Researcher: The target is an HPr family phosphocarrier protein from Paraburkholderia: MVVMEGWVEVDRRWGRPGYEPTTVACIASGFVSEIVCFANGRFVNGKDAMSVMSLRVRPGTEVRIVATGPDEAAAVQAVCEVLGPQRAAADVYRQTC

The starting antibody Fv, numbered sequentially along each chain, is: VH: QVQLQESGPGLVKPSETLSLTCTVSGFISINDRWHWVRQAPGKGLEWLGVISRRGRTNYNTPFTSRLTISVDTSKNQFSLKLSSVTAADTAVYYCARYGPGGDYHWGQGTLVTVSS VL: EIVLTQSPDFQSVTPKEKVTITCRASQSYYIFLHWYQQKPDQSPKLLIKHASILASGIPSRFSGSGSGTDFTLTINSLEAEDAATYYCQQDYNRQYTFGQGTKLEIK

A model of the two together, with the target as the first chain:
């Protein structure tokens, strides 16, 4: 079994347009890899907005991202950038979703 | 190359506070997780706690009342304070780093003896 | 409370034999289990990450399997240098606890 993972603290802007479960699911759905998000003792499909919402994350919540597949490294990086304060590619992702 | 080095007193008196520092060098990510682990002589590994680069901590349950882990991001250091020590706290103390890609890196360990 | 139980605690084995060490969790940890090797007076060394992924520089005679509650470390064709204590570690939900360890000795 091959996996890639990353950890990210949810940005202060969580809940604003472009910083919400639908944004995460949209970005994650652009990847072939399976994507699982872990927070608050739960894990969910990162490609499903309702599932991501069920994590009940807040600014400062640590989220673990696990991806399995041919584009797993890029998938982890993209989801972590969308959730967190790191901005390099994140605004591009929000524009396309 | 990530490297970790423990430092601090090797002898601590009972009832006092054990205090150690770990210096992390090499590539450091905002997503690093920095750990303290100990091993009593002849015994197994015991995880103590973890700290994020932003200071968020989580402790192993038996230590929640006695353990404090803190981080100094300006020096790339994190510290351990274990209060009210007894002889049972005599151990080799390791710092360790969980970084990008799930890799763990360990310091060489430092023996701390609790004795009068 | 201990959430990871290793079996066996100790094993004396002949070189070239296959060795199996198990780690049983009290609840499902998905794939968040790692295996370490520790030789006397040395720091632990990561062998297997995420239940089955071989760490960099680790010989292919080491392998890991399992998910959920039952995990196995296998050494195919034991070498003399493999005499050590082996630990499993879970890192589910920001808890990073170790199993009690398995000591392997060479006959």
């Amino acid at each position: 079994m091959v996996v890639m993972e990353g950890w990210v603290e949810v940005d202060r802007r969580w809940g604003r347009p472009g910083y919400e479960p639908t944004t995460v699911a949209c970005i994650a759905s652009g990847f072939v890899s399976e994507i699982v998000c872990f927070a608050n003792g739960r894990f969910v499909n990162g490609k499903d907005a309702m599932s991501v919402m069920s994590l009940r994350v807040r600014p400062g919540t640590e989220v673990r991202i696990v991806a399995t597949g041919p584009d797993e490294a890029a998938a982890v990086q993209a989801v972590c950038e969308v959730l967190g304060p790191q901005r390099a590619a994140a605004d591009v992702y929000r524009q396309t979703c | 190359q990530v490297q970790l080095q423990e430092s601090g007193p090797g002898l601590v008196k009972p009832s006092e506070t054990l205090s150690l520092t770990c210096t992390v060098s090499g590539f450091i990510s905002i997503n690093d997780r920095w750990h303290w682990v100990r091993q009593a002589p002849g015994k197994g590994l015991e995880w103590l706690g973890v700290i994020s680069r932003r200071g968020r901590t989580n402790y192993n349950t038996p230590f929640t009342s006695r353990l404090t882990i803190s981080v100094d991001t300006s020096k790339n250091q994190f510290s351990l304070k274990l209060s009210s020590v007894t002889a049972a706290d005599t151990a080799v103390y390791y710092c360790a780093r969980y970084g990008p890609g799930g890799d763990y890196h360990w310091g060489q360990g430092t023996l701390v003896t609790v004795s009068s | 409370e201990i959430v990871l139980t290793q079996s066996p605690d100790f094993q004396s084995v002949t070189p070239k034999e296959k060795v199996t060490i198990t780690c049983r969790a009290s609840q499902s940890y998905y794939i968040f289990l790692h295996w370490y090797q520790q030789k006397p007076d040395q720091s632990p060394k990561l062998l297997i990450k995420h239940a089955s992924i071989l760490a960099s520089g680790i010989p292919s005679r080491f392998s890991g399997s399992g998910s959920g509650t039952d995990f196995t470390l296998t050494i195919n064709s034991l070498e003399a240098e493999d005499a050590a204590t082996y630990y499993c570690q879970q890192d589910y939900n920001r808890q990073y606890t170790f199993g009690q360890g398995t000591k392997l000795e060479i006959k």

Modeller: All structures and binding outcomes here come from computed models of the complex, not from measurements.

Researcher: Can light-chain H50->E be regarded as beneficial for engaging the target?

Modeller: No, it is predicted to be detrimental. The histidine rests against target V3 and hydrogen-bonds to target E5. The variant has no reliable pose, but glutamate plausibly repels E5.

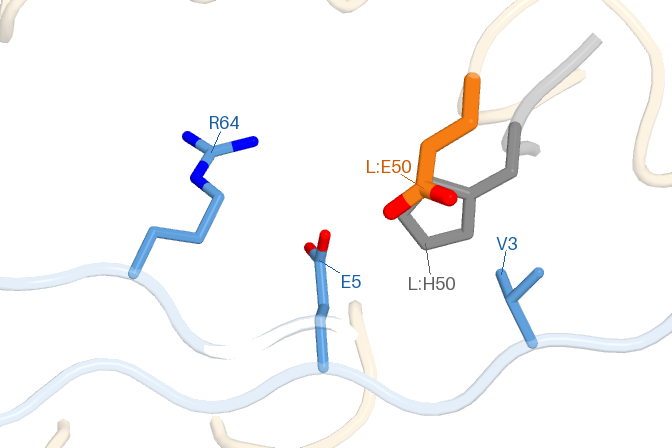
Light-chain H50->E near target V3, E5 and R64, with the old side chain gray, the new one orange and target residues blue. These views use one predicted model apiece and draw its polar contacts as dashes; the text goes by what most predictions agree on, which may be fewer bonds.

Researcher: If the running best acquires light-chain D91->Y, which way would binding move?

Modeller: Downward, the prediction says. The aspartate sits near the like-charged target E5, but makes a salt bridge and a backbone hydrogen bond with target R64. Tyrosine's placement is uncertain; losing the salt bridge probably outweighs any relief from repulsion.

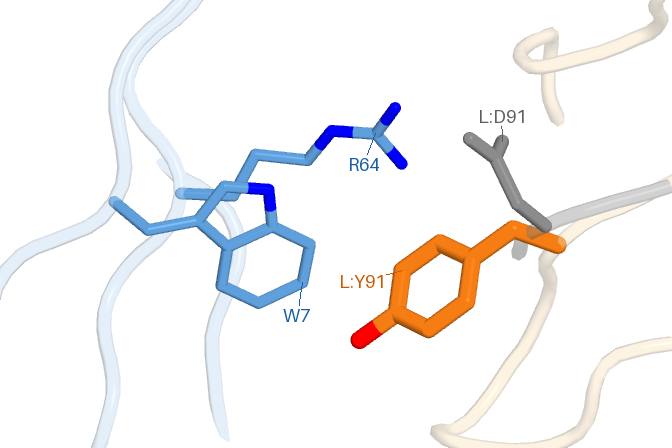
Light-chain D91->Y laid onto the earlier pose, with target W7 and R64.

Researcher: Assuming the heavy-chain R56->Y variant were built, would it beat the running best?

Modeller: Probably not; it is expected to fall short. The arginine hydrogen-bonds to the backbone of target G60 and lies against target E62. Tyrosine cannot be placed confidently, though a flexible, positive side chain presumably suits this acidic spot better.

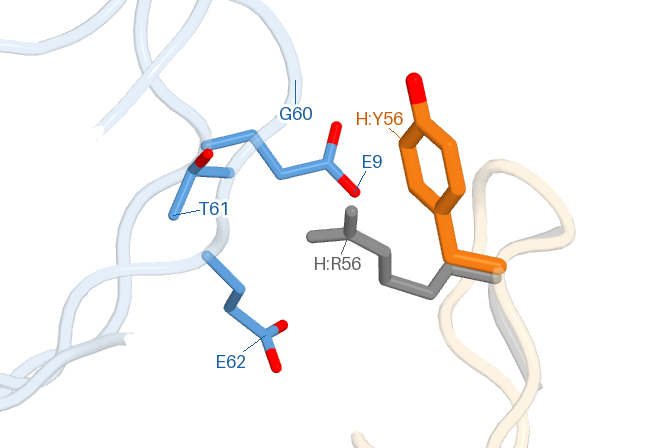
Heavy-chain R56->Y beside target E9, G60 and E62.

Researcher: Can light-chain F32->A be considered helpful?

Modeller: No, it is modelled as harmful. The ring touches target F38, R64 and V66. The variant's contacts are unresolved, but a methyl group is probably too small to fill that space.

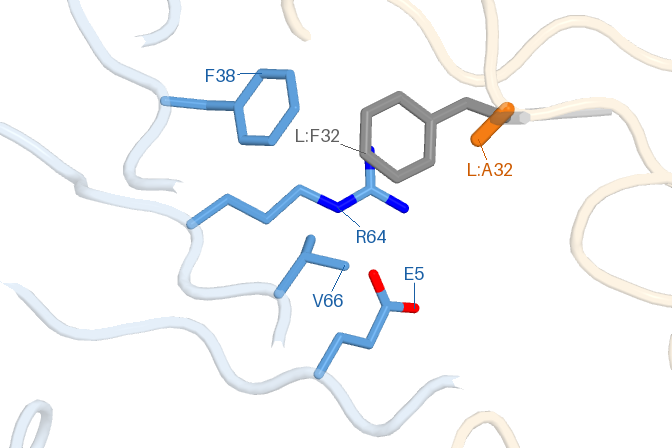
Light-chain F32->A laid onto the earlier pose, with target F38, R64 and V66.

Researcher: Where would binding go with light-chain Y30->F?

Modeller: Downward, by prediction. The tyrosine leans on target F38, and the variant has no dependable pose. Phenylalanine keeps the ring, so that contact doesn't explain the loss.

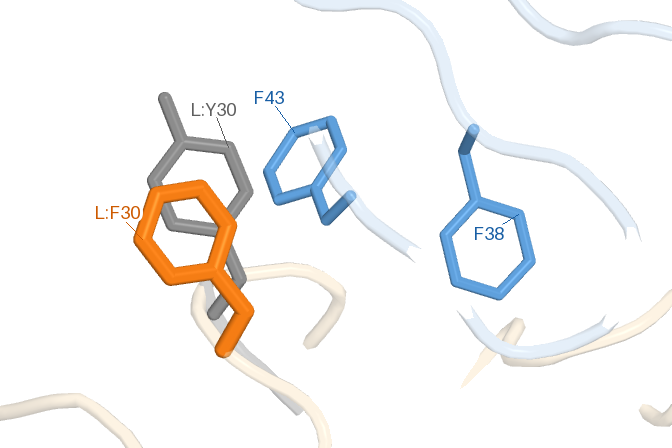
Light-chain Y30->F near target F38 and F43.

Researcher: Would a light-chain H50->Y variant outdo the running best?

Modeller: Most likely, yes; predicted binding improves, and the mutation is carried forward. Like histidine, tyrosine touches target V3 and hydrogen-bonds to target E5. Meanwhile, light-chain N93 gains contact with target F38 and light-chain Y30 loses it. The longer side chain may fit better, but the contacts don't settle why.

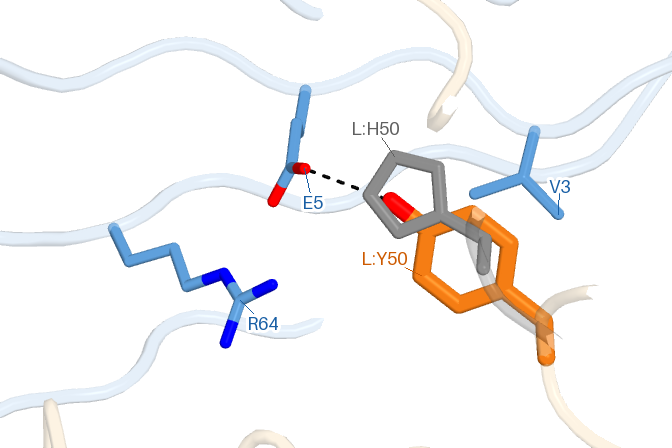
Light-chain H50->Y beside target V3, E5 and R64.

Researcher: Does heavy-chain Y98->E benefit engagement of the target?

Modeller: No, it is predicted to hurt. The tyrosine lies against target E5 and hydrogen-bonds to it, whereas glutamate puts a negative charge there, probably causing repulsion. Light-chain Y50 picks up packing against E5, but heavy-chain N31 loses target G6 and W7, and light-chain Y30 loses target V36.

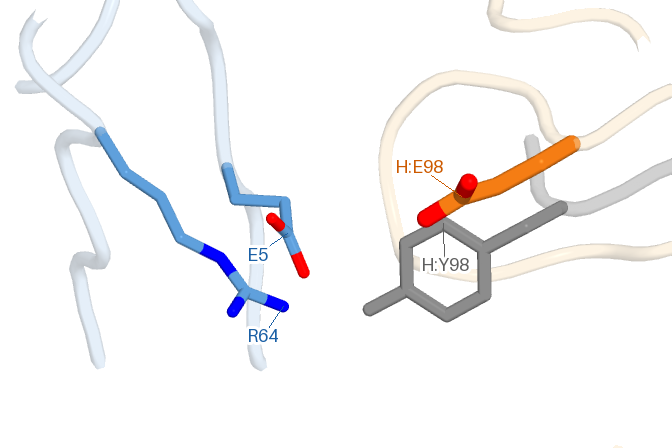
Heavy-chain Y98->E near target E5 and R64.

Researcher: Suppose the running best takes on heavy-chain N31->I. Which way does binding move?

Modeller: The expected direction is downward. The asparagine nestles against target G6 and W7 and hydrogen-bonds to the W7 backbone. Isoleucine's position is unclear, but its side chain cannot make that bond, which may be the cost.

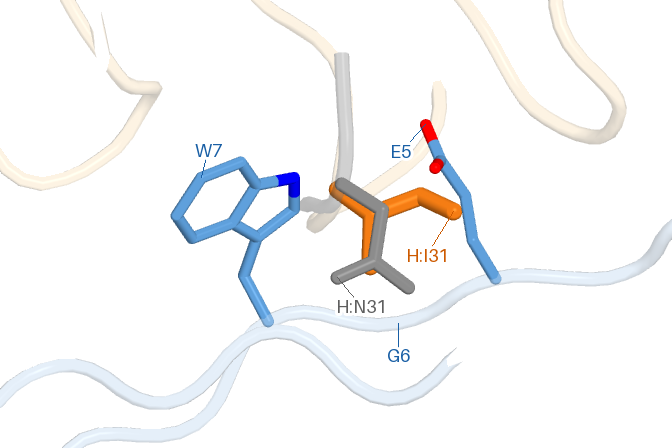
Heavy-chain N31->I beside target G6 and W7.

Researcher: Would a variant combining heavy-chain R33->E with light-chain Y50->W and N93->W beat the running best?

Modeller: Probably not; it is predicted to fall far short. Heavy-chain R33 lies on target W7 and forms a salt bridge with target E62. Light-chain Y50 holds target V3 and E5, while light-chain N93 touches target F38 and G41. No trustworthy pose emerges. Charge reversal beside E62 and crowding by the tryptophans are both plausible, but this round cannot separate them.

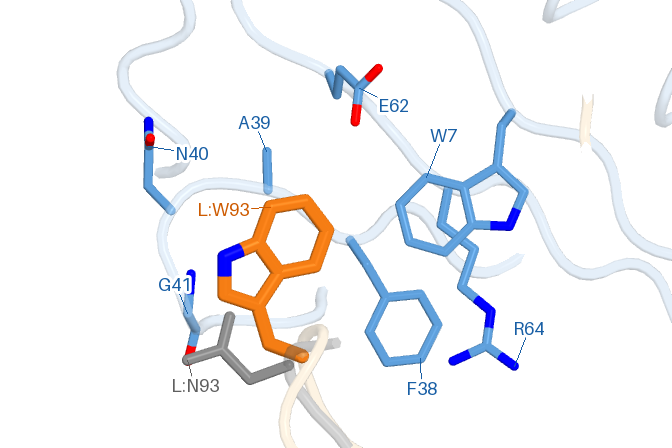
Light-chain N93->W near target F38, N40 and G41.

Researcher: Can heavy-chain G101->R be regarded as beneficial?

Modeller: Yes, it is predicted to help, and it joins the running best. Glycine only grazes target V3 and M4; arginine lies along M4 and reaches target E72 for a salt bridge. Heavy-chain P100 also gains a backbone-to-backbone hydrogen bond with target E5, and light-chain Y50 gains packing there. Arginine's length and charge seem to anchor CDR-H3 against this strand.

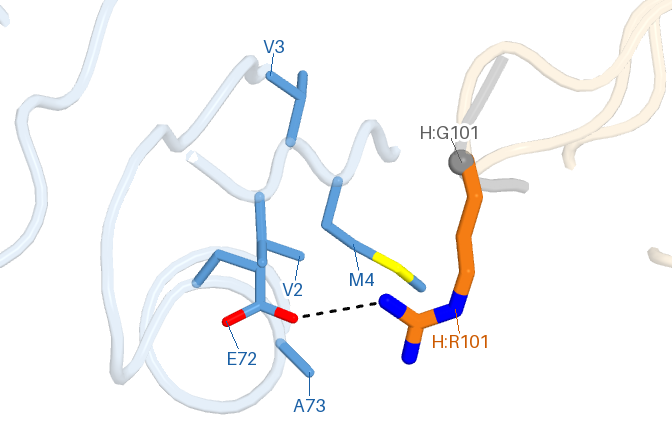
Heavy-chain G101->R with target V3, M4 and E72.

Researcher: With heavy-chain P100->S plus light-chain F32->V and Y50->H, where would binding head?

Modeller: Far downward, in the prediction. The proline touches target M4 and bonds backbone-to-backbone with target E5, the phenylalanine covers target F38, R64 and V66, and the tyrosine engages target V3 and E5. The new contacts are uncertain. Histidine has already proved the poorer choice at light-chain 50, and the other mutations may cost packing too.

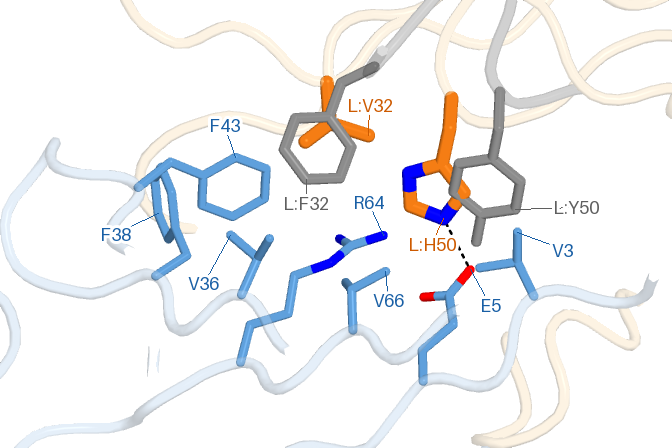
Light-chain Y50->H and F32->V near target V3, E5, F38 and R64.

Researcher: If light-chain Y30->M, F32->Y and Y50->L were built together, would they surpass the running best?

Modeller: Probably not; modelled binding is much worse. Light-chain Y30 now hydrogen-bonds to target E34 and touches target F43, while light-chain F32 and Y50 make the contacts just described. The variant's pose is unreliable. Methionine and leucine remove the hydroxyls available to target E34 and E5, and tyrosine adds one at a largely hydrophobic patch. Any of these could contribute.

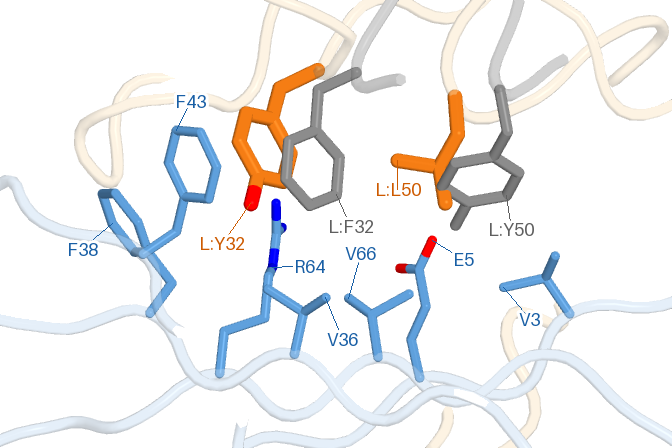
Light-chain F32->Y and Y50->L with target V3, E5, F38 and V66.

Researcher: Is heavy-chain R101->N with light-chain Y30->F and N93->L beneficial?

Modeller: No, it is predicted to be strongly detrimental. It removes the charge that pairs with target E72 and the hydroxyl that can bond to target E34, and replaces the amide beside target F38 and G41. The new residues cannot be located reliably. Lost polar contacts are a reasonable guess, with no single mutation to blame.

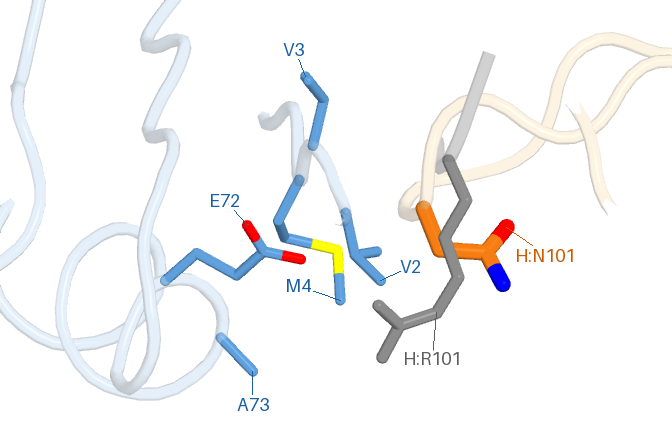
Heavy-chain R101->N near target M4 and E72.

Researcher: Which direction would heavy-chain N31->L take binding?

Modeller: Downward, as computed. Leucine still touches target G6 but loses asparagine's packing and backbone hydrogen bond at target W7. Heavy-chain R56 also loses its bond to target G60, although light-chain Y30 regains target F38. Together with the isoleucine result, this suggests the position needs a hydrogen-bonding side chain.

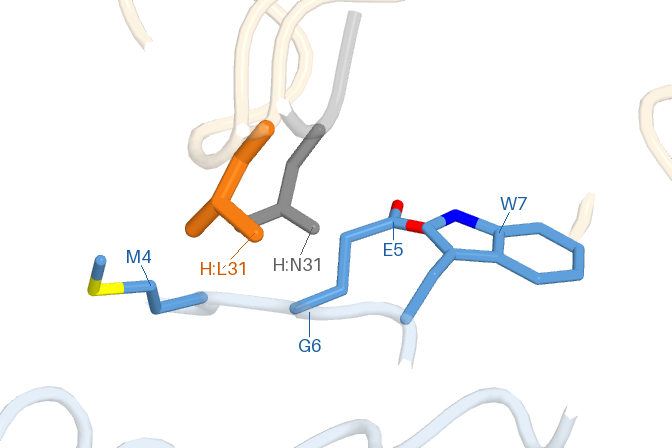
Heavy-chain N31->L beside target G6 and W7.

Researcher: Would heavy-chain R101->Y with light-chain F32->W and D91->L bind better than the running best?

Modeller: Probably not; it is expected to trail badly. The salt bridges from heavy-chain R101 to target E72 and from light-chain D91 to target R64 become impossible, and a bigger ring replaces the one against target F38, R64 and V66. Lost charges or crowding could be responsible, but there is no convincing pose to tell from.

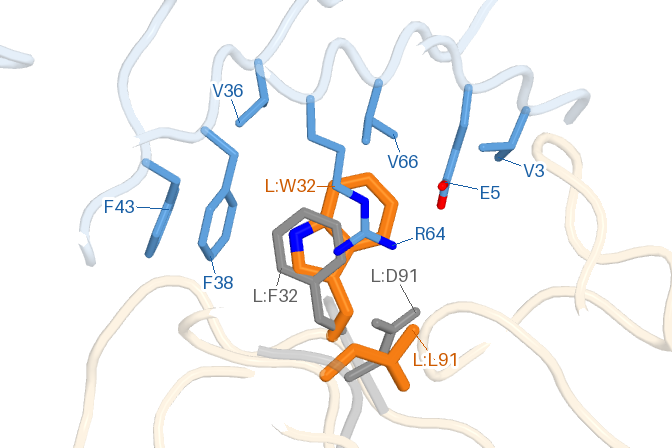
Light-chain F32->W and D91->L laid onto the earlier pose, with target E5, F38, R64 and V66.

Researcher: Can light-chain F32->L, Y92->R and R94->N together be regarded as beneficial?

Modeller: Yes, predicted binding improves, and all three are kept. Leucine retains target F38 and R64 but lets go of V66. Light-chain Y92 touches target F38 and F43 and bonds to the target G41 backbone; light-chain R94 touches target W7 and holds target E62 by a salt bridge and a backbone hydrogen bond. Neither replacement makes a lasting contact.

Elsewhere, heavy-chain Y98 gains a hydrogen bond to target R64, heavy-chain R101 gains one to the target V3 backbone, and light-chain Y30 meets target F38. Light-chain D91 is no longer close to target E5. Packing is lost between heavy-chain R56 and target E9, and between light-chain I53 and target V3. The interface may settle into a better overall fit, but no one mutation can take the credit.

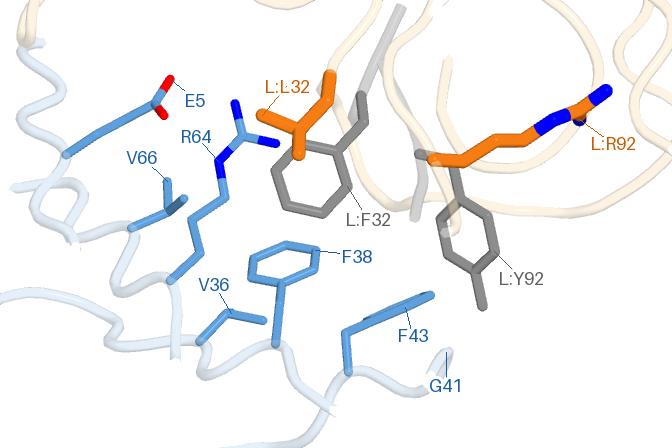
Light-chain F32->L and Y92->R near target F38, G41, F43 and R64.

Researcher: Which design is best overall?

Modeller: The one carrying heavy-chain G101->R and light-chain F32->L, H50->Y, Y92->R and R94->N. It has a confidently modelled interface and is predicted to bind far better than the start: VH: QVQLQESGPGLVKPSETLSLTCTVSGFISINDRWHWVRQAPGKGLEWLGVISRRGRTNYNTPFTSRLTISVDTSKNQFSLKLSSVTAADTAVYYCARYGPRGDYHWGQGTLVTVSS VL: EIVLTQSPDFQSVTPKEKVTITCRASQSYYILLHWYQQKPDQSPKLLIKYASILASGIPSRFSGSGSGTDFTLTINSLEAEDAATYYCQQDRNNQYTFGQGTKLEIK

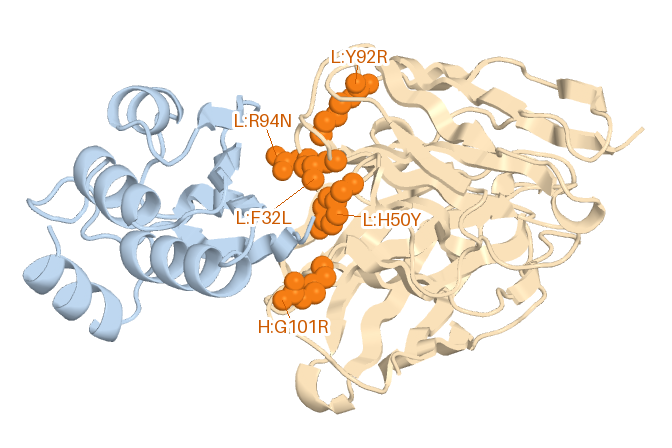
The whole final complex, with the target pale blue, the binder pale orange and side chains that differ from the start as orange spheres.

Researcher: What does this target want from a binder?

Modeller: The predictions favor complementary charges: heavy-chain R33 at target E62, heavy-chain R56 at target E9 and E62, heavy-chain R101 at target E72, and light-chain D91 at target R64.

Along the target strand from V3 to W7, they favor packing combined with hydrogen bonds. Tyrosines at heavy-chain 98 and light-chain 50 engage target E5, while the heavy-chain N31 amide and P100 backbone bond to the strand's backbone. Around target F38, they favor tyrosine at light-chain 30, which also bonds to target E34, and a substantial hydrophobic side chain such as leucine or phenylalanine at light-chain 32.

They argue against new acidic residues beside target E5, aliphatic replacements for heavy-chain N31, alanine at light-chain 32, and tyrosine in place of heavy-chain R56 or light-chain D91. Direct contacts from light-chain 92 and 94 appear dispensable, at least alongside light-chain L32.